The target is a bacterial cyclase, possibly a single domain of it: MARIFLTHKVKDYDEWKEGYDADGERRQAAGLIEGGHFHSSDDRNSFLIVWDTEIGIDETTAMVTGMMADEELAKLMEEAGVLEKPEFWVA

The starting binder is a nanobody, numbered sequentially along its chain: QVQLQESGGGLVQPGGSLRLSCAASGRIFSINIMSWFRQAPGKEREFVAVAIWAGDRTFYADSVQGRFTVSRDDAKNTVYLQMNSLKPEDTAVYYCAIVQRDPSGNILEYWGQGTQVTVSA

Modelled complex:
């Protein structure tokens, strides 16, 4: 079991969220279990995503590290309005 | 070993305020994340607030946004949750948890025992 904490800064959270919700089947297939979205008090477009996984910390870290290095995913995130490379932590 | 001790809970009227403390002791290396959770009777544990140590960033659940504030005192290895404009639905046991990375790079998570907050007329 592991937990992912990932920061995002986007152009518009509500527009980003529409795409995020539409991508739910792909996230479920990857083993990402919703933990919630938590917003900065100063900027709703800066937020933290939490996911749980049933696989271990090392496997989860490898999965997220691979996603962050994927150039195709980076383009999709830019198109979805993501303004900077996400930072993440796995626990 | 790291131990977390929450304190500051109690009984308060709606609209009131409480300040929770979470003091970390033991082998503290590099805290990355501090989380506040709560669990009301018959409900699942839920995140309330998350503090990311890098960049001093804090994030809140929608239900507490604008009412709760996380702060910290690094000299004391203590994190605080200031709870204002408390509502009966805030009644819960509040837990803190930290995530730290040890010198070998291992990720370690620690939990407190919890402190009761009761908001009742």
């Amino acid at each position: 079991m592991a937990r992912i904490f990932l920061t995002h800064k986007v152009k518009d959270y509500d527009e980003w969220k529409e795409g995020y919700d539409a991508d739910g089947e792909r996230r479920q297939a990857a083993g990402l279990i919703e933990g919630g979205h938590f917003h900065s008090s100063d900027d709703r477009n800066s937020f933290l995503i939490v996911w749980d996984t049933e696989i271990g910390i090392d496997e989860t870290t490898a999965m997220v590290t691979g996603m962050m290095a994927d150039e195709e995913l980076a383009k999709l995130m830019e198109e979805a309005g993501v303004l900077e490379k996400p930072e993440f932590w796995v626990a | 070993q790291v131990q977390l001790q929450e304190s500051g809970g109690g009984l308060v009227q709606p609209g009131g305020s409480l300040r929770l403390s979470c003091a970390a002791s033991g082998r503290i290396f590099s805290i990355n994340i501090m989380s506040w959770f709560r669990q009301a009777p018959g409900k699942e544990r839920e995140f309330v607030a998350v503090a990311i140590w890098a960049g001093d960033r804090t994030f809140y659940a929608d239900s507490v946004q604008g009412r709760f504030t996380v702060s910290r005192d690094d000299a004391k290895n203590t994190v605080y949750l200031q709870m204002n404009s408390l509502k009966p639905e805030d009644t819960a046991v509040y837990y803190c948890a930290i995530v730290q990375r040890d010198p070998s790079g291992n990720i370690l998570e620690y939990w407190g025992q919890g402190t009761q907050v009761t908001v009742s007329a």

All structures and binding effects described here are computed predictions, with nothing measured at the bench.

## Candidate 1: Phe59→Ala

Swapping Phe59→Ala in the nanobody's CDR2 loop gives a candidate predicted to bind much more weakly than the starting design. The phenylalanine ring lies against the target's Thr7, Phe38, His39, Ser40, Phe47 and Leu48. With alanine, no reliable bound arrangement emerges, probably because a lone methyl group cannot cover this broad, partly aromatic patch. The starting design remains the current lead.

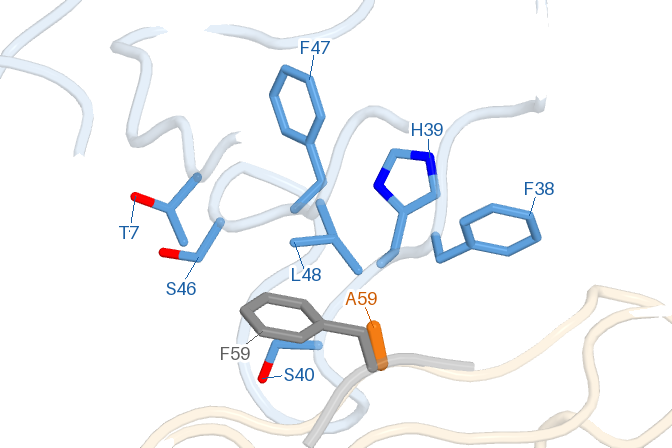
Phe59→Ala near the target's Thr7, Phe38, His39, Phe47 and Leu48, with the old side chain in gray, the new one in orange and target residues in blue. In every panel, a dashed line is a polar contact in that particular model; the discussion ignores those that don't recur across predictions.

## Candidate 2: Arg57→Trp

Arg57→Trp, also in CDR2, weakens predicted binding sharply. The arginine forms a salt bridge with the target's Glu87, whereas the tryptophan candidate cannot be placed on the target with confidence. Tryptophan is bulky and uncharged, so the lost charge pairing, a poor fit or both could be responsible.

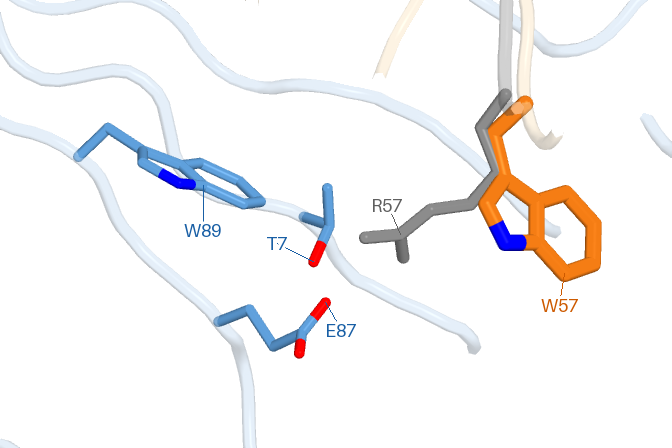
Arg57→Trp, laid onto the earlier design's pose, with the target's Thr7, Glu87 and Trp89.

## Candidate 3: Ile33→Leu

With Ile33→Leu in CDR1, the nanobody is predicted to bind far more weakly. Leucine still meets the target's Phe5 and Trp89, as isoleucine did, but the binder's framework residue Phe47 loses its packing against the target's Arg3, Phe5 and Val50. The two side chains are equal in size and branch at different points, which may be enough to change how the nanobody sits.

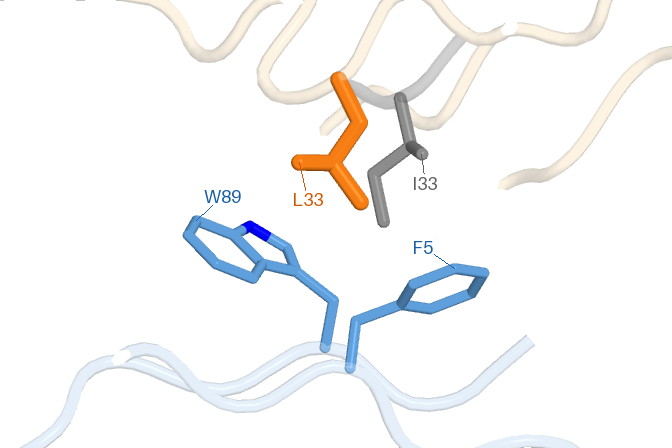
Ile33→Leu beside the target's Phe5 and Trp89.

## Candidate 4: Ile31→Arg

The CDR1 swap Ile31→Arg is expected to make binding much weaker. Neither side chain holds a steady contact with the target, yet the surrounding interface rearranges. The binder's Asn32, Phe47 and Val50 let go of the target's Trp89, Arg3 and Phe5, respectively.

In exchange, the binder's Trp53 reaches the target's Trp89, its Phe59 reaches Ser46, and its Gln65 hydrogen-bonds to the backbone of Ser40. Perhaps the isoleucine supports the loop's shape in a way that a long, charged side chain cannot.

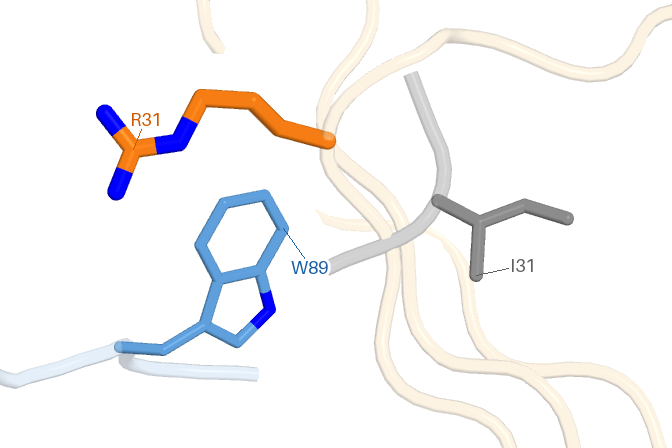
Ile31→Arg near the target's Trp89, with the old binder laid onto the new pose.

## Candidate 5: Ile52→Leu

Predicted binding is far weaker after Ile52→Leu in CDR2. Isoleucine rests against the target's Trp89, while the leucine version finds no convincing position on the target. Both residues are hydrophobic, so shape is the likelier issue: leucine branches farther from the backbone and may fit poorly beside the ring.

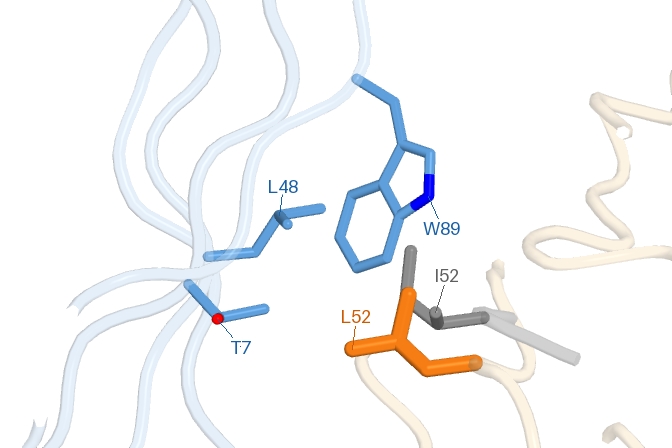
Ile52→Leu with the target's Thr7, Leu48 and Trp89.

## Candidate 6: Ala54→Ser

Ala54→Ser in CDR2 is predicted to bind more tightly, and it becomes the current lead. Alanine has no lasting contact with the target, whereas serine just brushes the target's Trp89. Elsewhere, the binder's Gln65 moves its hydrogen bond from the backbone of the target's His39 to that of Ser40. A small hydroxyl group may suit this edge of the interface, though such modest changes do not fully explain the gain.

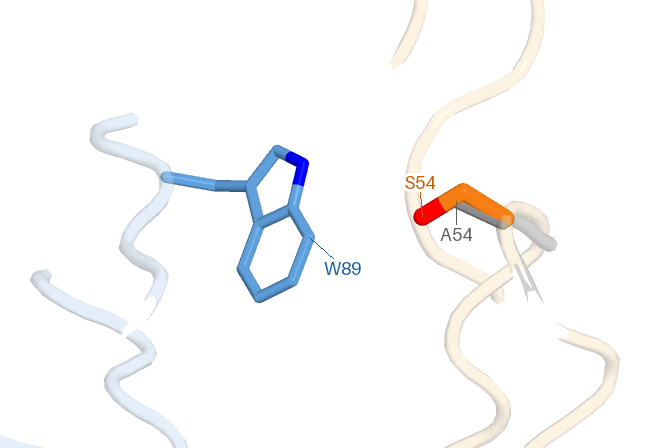
Ala54→Ser next to the target's Trp89.

## Candidate 7: Asn32→Val

Asn32→Val in CDR1 leaves predicted binding about level with the current lead, which stays in place. Valine leans on the target's Trp89 just as asparagine does, suggesting that this contact does not depend on the amide. The binder's Gln65 returns from the target's Ser40 backbone to His39, so its choice of partner seems to matter little.

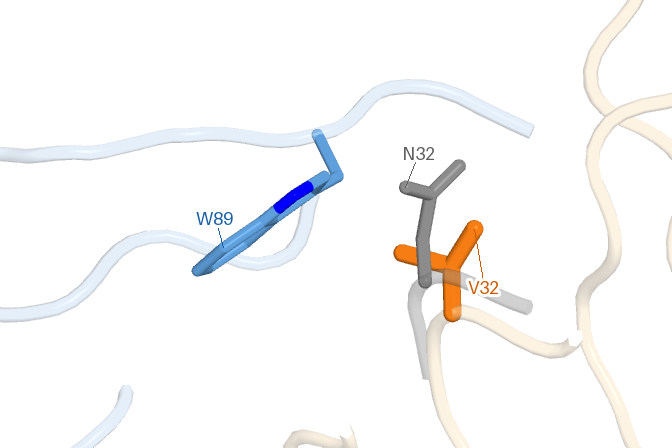
Asn32→Val beside the target's Trp89.

## Candidate 8: Ile33→Val/Phe59→Ala

Together, Ile33→Val/Phe59→Ala are predicted to bind much more weakly than the current lead. The pair trims the CDR1 side chain that meets the target's Phe5 and Trp89 and removes the CDR2 ring from the patch around the target's Phe38 and Leu48. No trustworthy complex results. Since Phe59→Ala did comparable damage alone, the effect of valine at position 33 remains unknown.

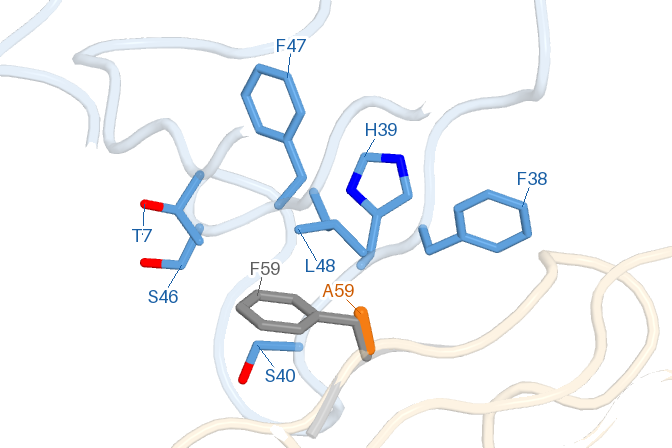
Phe59→Ala, with the variant laid onto the earlier design's pose, near the target's Thr7, Phe38, His39, Phe47 and Leu48.

## Candidate 9: Ser35→Asp

The candidate carrying Ser35→Asp in CDR1 is predicted to bind more weakly. Serine only grazes the target's Phe5, while aspartate presses against it. Closer contact need not be favorable: a carboxylate beside a nonpolar ring probably gives up water without finding a polar partner in return.

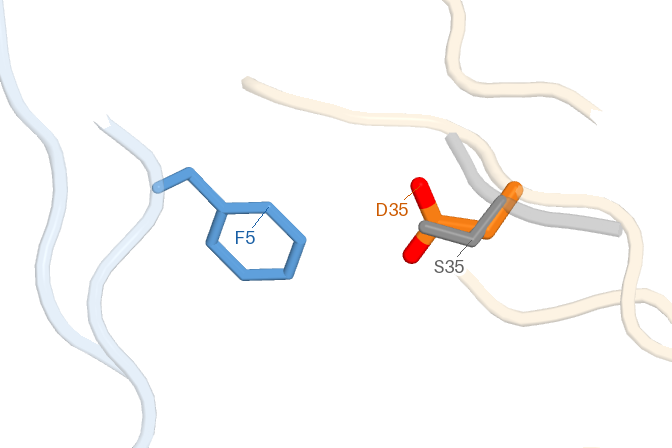
Ser35→Asp against the target's Phe5.

## Candidate 10: Arg57→Ala/Ile107→Thr

Arg57→Ala/Ile107→Thr brings a large drop in predicted binding. In the current lead, Arg57 pairs with the target's Glu87, and Ile107 in CDR3 rests on the target's Ala91. With the charge removed from one and the other made smaller and more polar, the binding arrangement becomes uncertain. Either swap could be responsible, though the result agrees with Arg57→Trp in suggesting that the salt bridge matters.

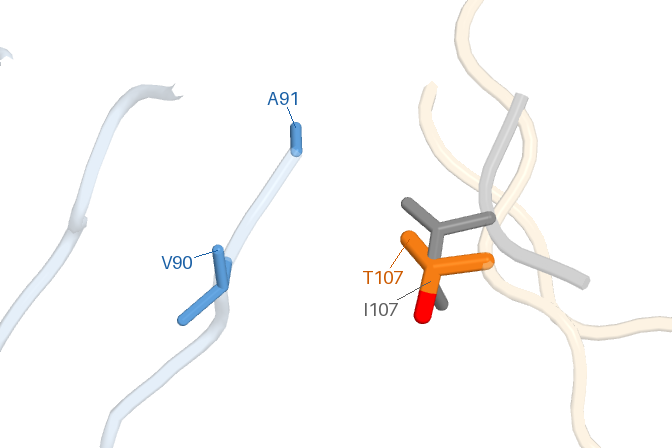
Ile107→Thr near the target's Val90 and Ala91.

## Candidate 11: Phe29→Tyr

Phe29→Tyr in CDR1 yields tighter predicted binding and takes over as the current lead, with Ser54 retained. Neither ring makes steady contact with the target, so the contacts offer no explanation. The added hydroxyl might influence the loop's conformation or its exposure to water.

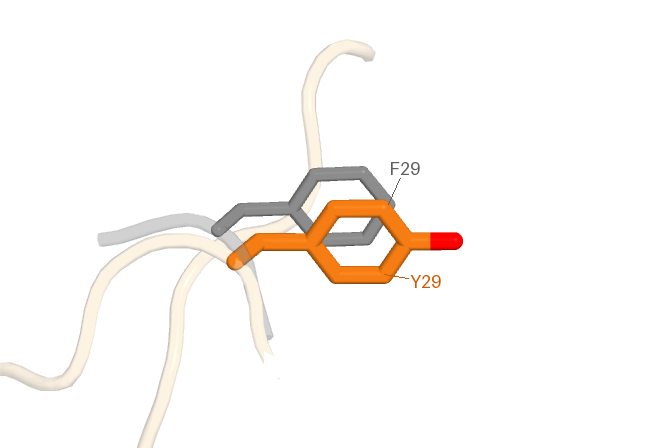
Phe29→Tyr, with no target residue close enough to be drawn.

## Candidate 12: Ile31→Arg

On the lead that now carries Tyr29 and Ser54, Ile31→Arg is again predicted to bind far more weakly. The arginine skims the target's Trp89, where isoleucine had no stable contact, and the binder's Trp53 once more packs against that ring. Meanwhile, the binder's Phe47 comes away from the target's Arg3, Phe5 and Val50. The same loss accompanied Ile33→Leu, suggesting that changes in CDR1 can unsettle the framework's seating.

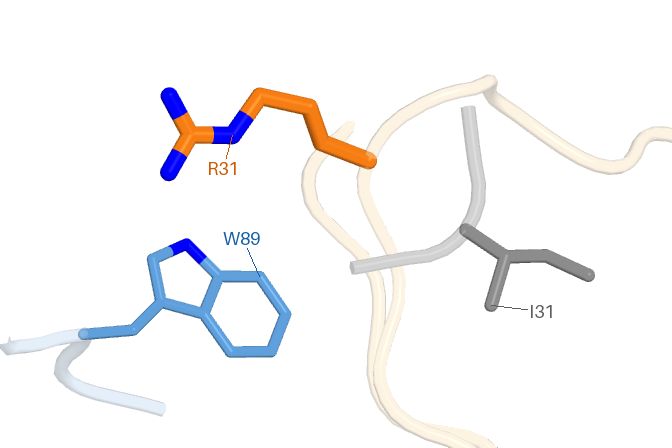
Ile31→Arg alongside the target's Trp89.

## Candidate 13: Ile28→Thr

Ile28→Thr in CDR1 makes little difference to predicted binding, and the current lead is kept. Neither residue consistently touches the target. Threonine preserves isoleucine's branching near the backbone while adding polarity, which this position appears to tolerate.

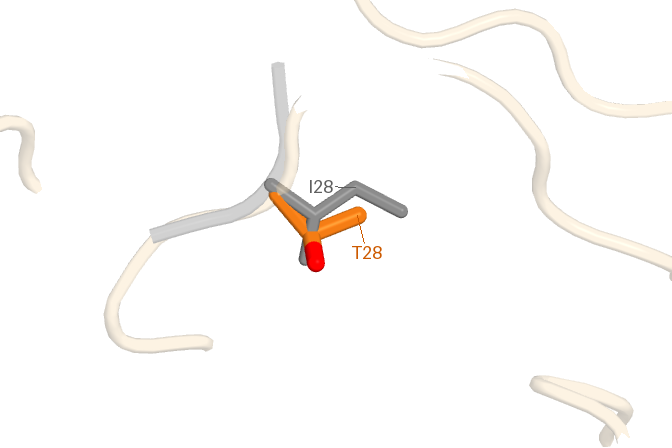
Ile28→Thr, with no target residue near enough to show.

## Candidate 14: Asn32→Val

Made with Tyr29 present, Asn32→Val is once more predicted to bind about as tightly as the current lead, and it is not carried forward. Both side chains lie against the target's Trp89. Extra hydrophobicity seems to bring no advantage here.

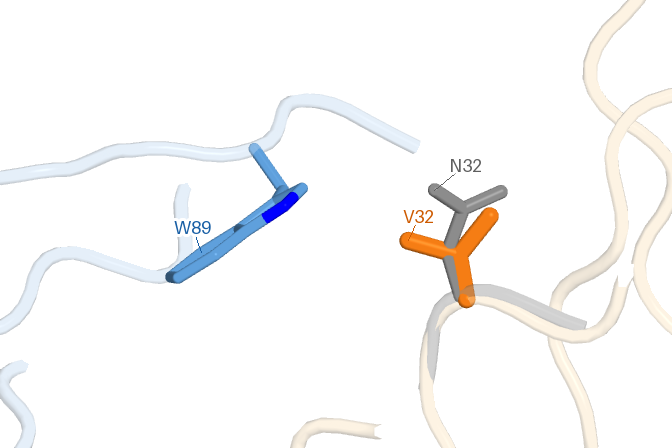
Asn32→Val near the target's Trp89.

## Candidate 15: Thr58→Ser

After Thr58→Ser in CDR2, predicted binding is essentially unchanged, so the lead keeps its threonine. Both residues make only glancing contact with the target's His39, Ser40 and Ser41. The methyl group that distinguishes them apparently contributes little.

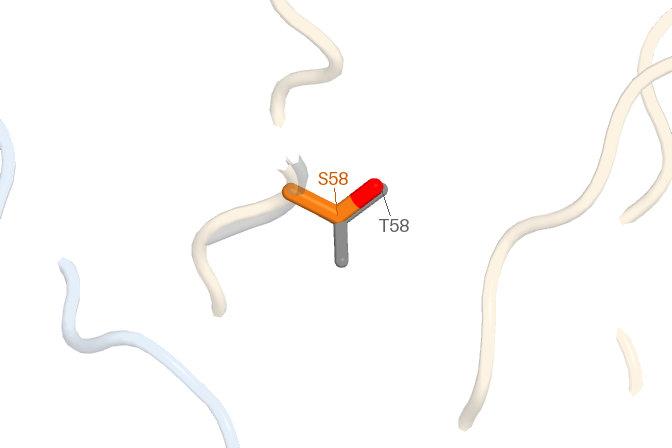
Thr58→Ser, with no target residue close enough to appear.

## Candidate 16: Ile52→Val/Gln100→Met

Ile52→Val/Gln100→Met is predicted to bind more tightly and becomes the current lead. Valine keeps isoleucine's contact with the target's Trp89, while position 100 in CDR3 has no steady target contact before or after. The binder's Ser54 now packs against the target's Trp89 and hydrogen-bonds to Glu87, and the binder's Arg57 gains packing on the target's Thr7.

Valine branches like isoleucine but is shorter, so it may let CDR2 settle closer, consistent with leucine's poor showing at this position. Neither swap was tried alone, however, so the gain belongs to the pair.

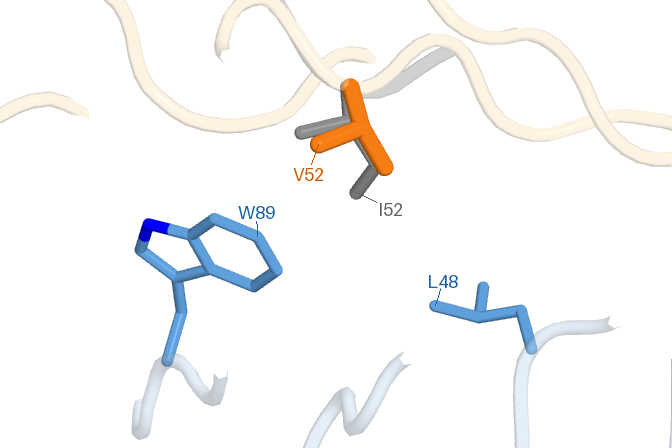
Ile52→Val with the target's Leu48 and Trp89.

## The resulting design

The best design overall carries Phe29→Tyr/Ile52→Val/Ala54→Ser/Gln100→Met. It has a confidently modelled interface and is predicted to bind far more tightly than the starting nanobody.

Its sequence is: QVQLQESGGGLVQPGGSLRLSCAASGRIYSINIMSWFRQAPGKEREFVAVAVWSGDRTFYADSVQGRFTVSRDDAKNTVYLQMNSLKPEDTAVYYCAIVMRDPSGNILEYWGQGTQVTVSA

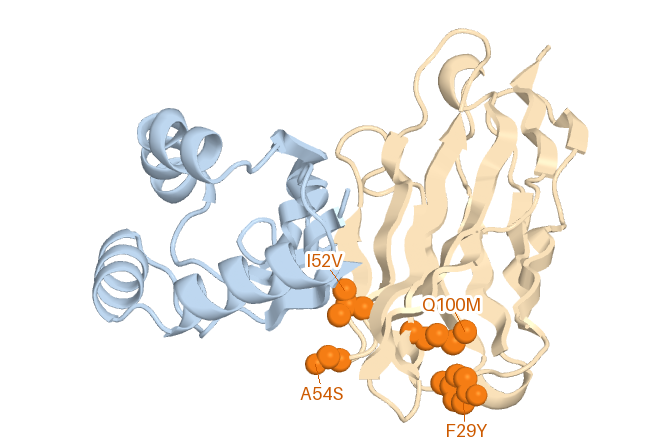
The whole final complex, with the target in pale blue, the binder in pale orange and the side chains that differ from the start as orange spheres.

## What this target wants from a binder

The predictions favor closely fitted hydrophobic side chains across the target's β-strands. On the binder, that means a large aromatic ring at position 59 for the patch around the target's Phe38 and Leu48, and Ile33 against the target's Phe5 and Trp89. A β-branched residue at binder position 52 also suits that tryptophan. The binder's Phe47 and Val50 share the target's Phe5, while its Val99 and Ile107 cover the target's Ala91, although none of these was changed alone.

Polar contacts complete the modelled interface. The binder's Arg57 and Ser54 engage the target's Glu87, favoring a positive charge and a small hydrogen-bonding side chain there. In the framework, Tyr60 makes a backbone hydrogen bond with the target's His39, and Asp62 pairs with the target's Arg44, though neither was varied.

The predictions argue against shrinking the binder's Phe59, replacing Arg57, putting leucine at 33 or 52, or placing aspartate at 35. Binder positions 28, 32 and 58 tolerate the modest swaps tried. Residues without steady target contacts still deserve attention, since the predictions favor tyrosine at 29 and strongly disfavor arginine at 31.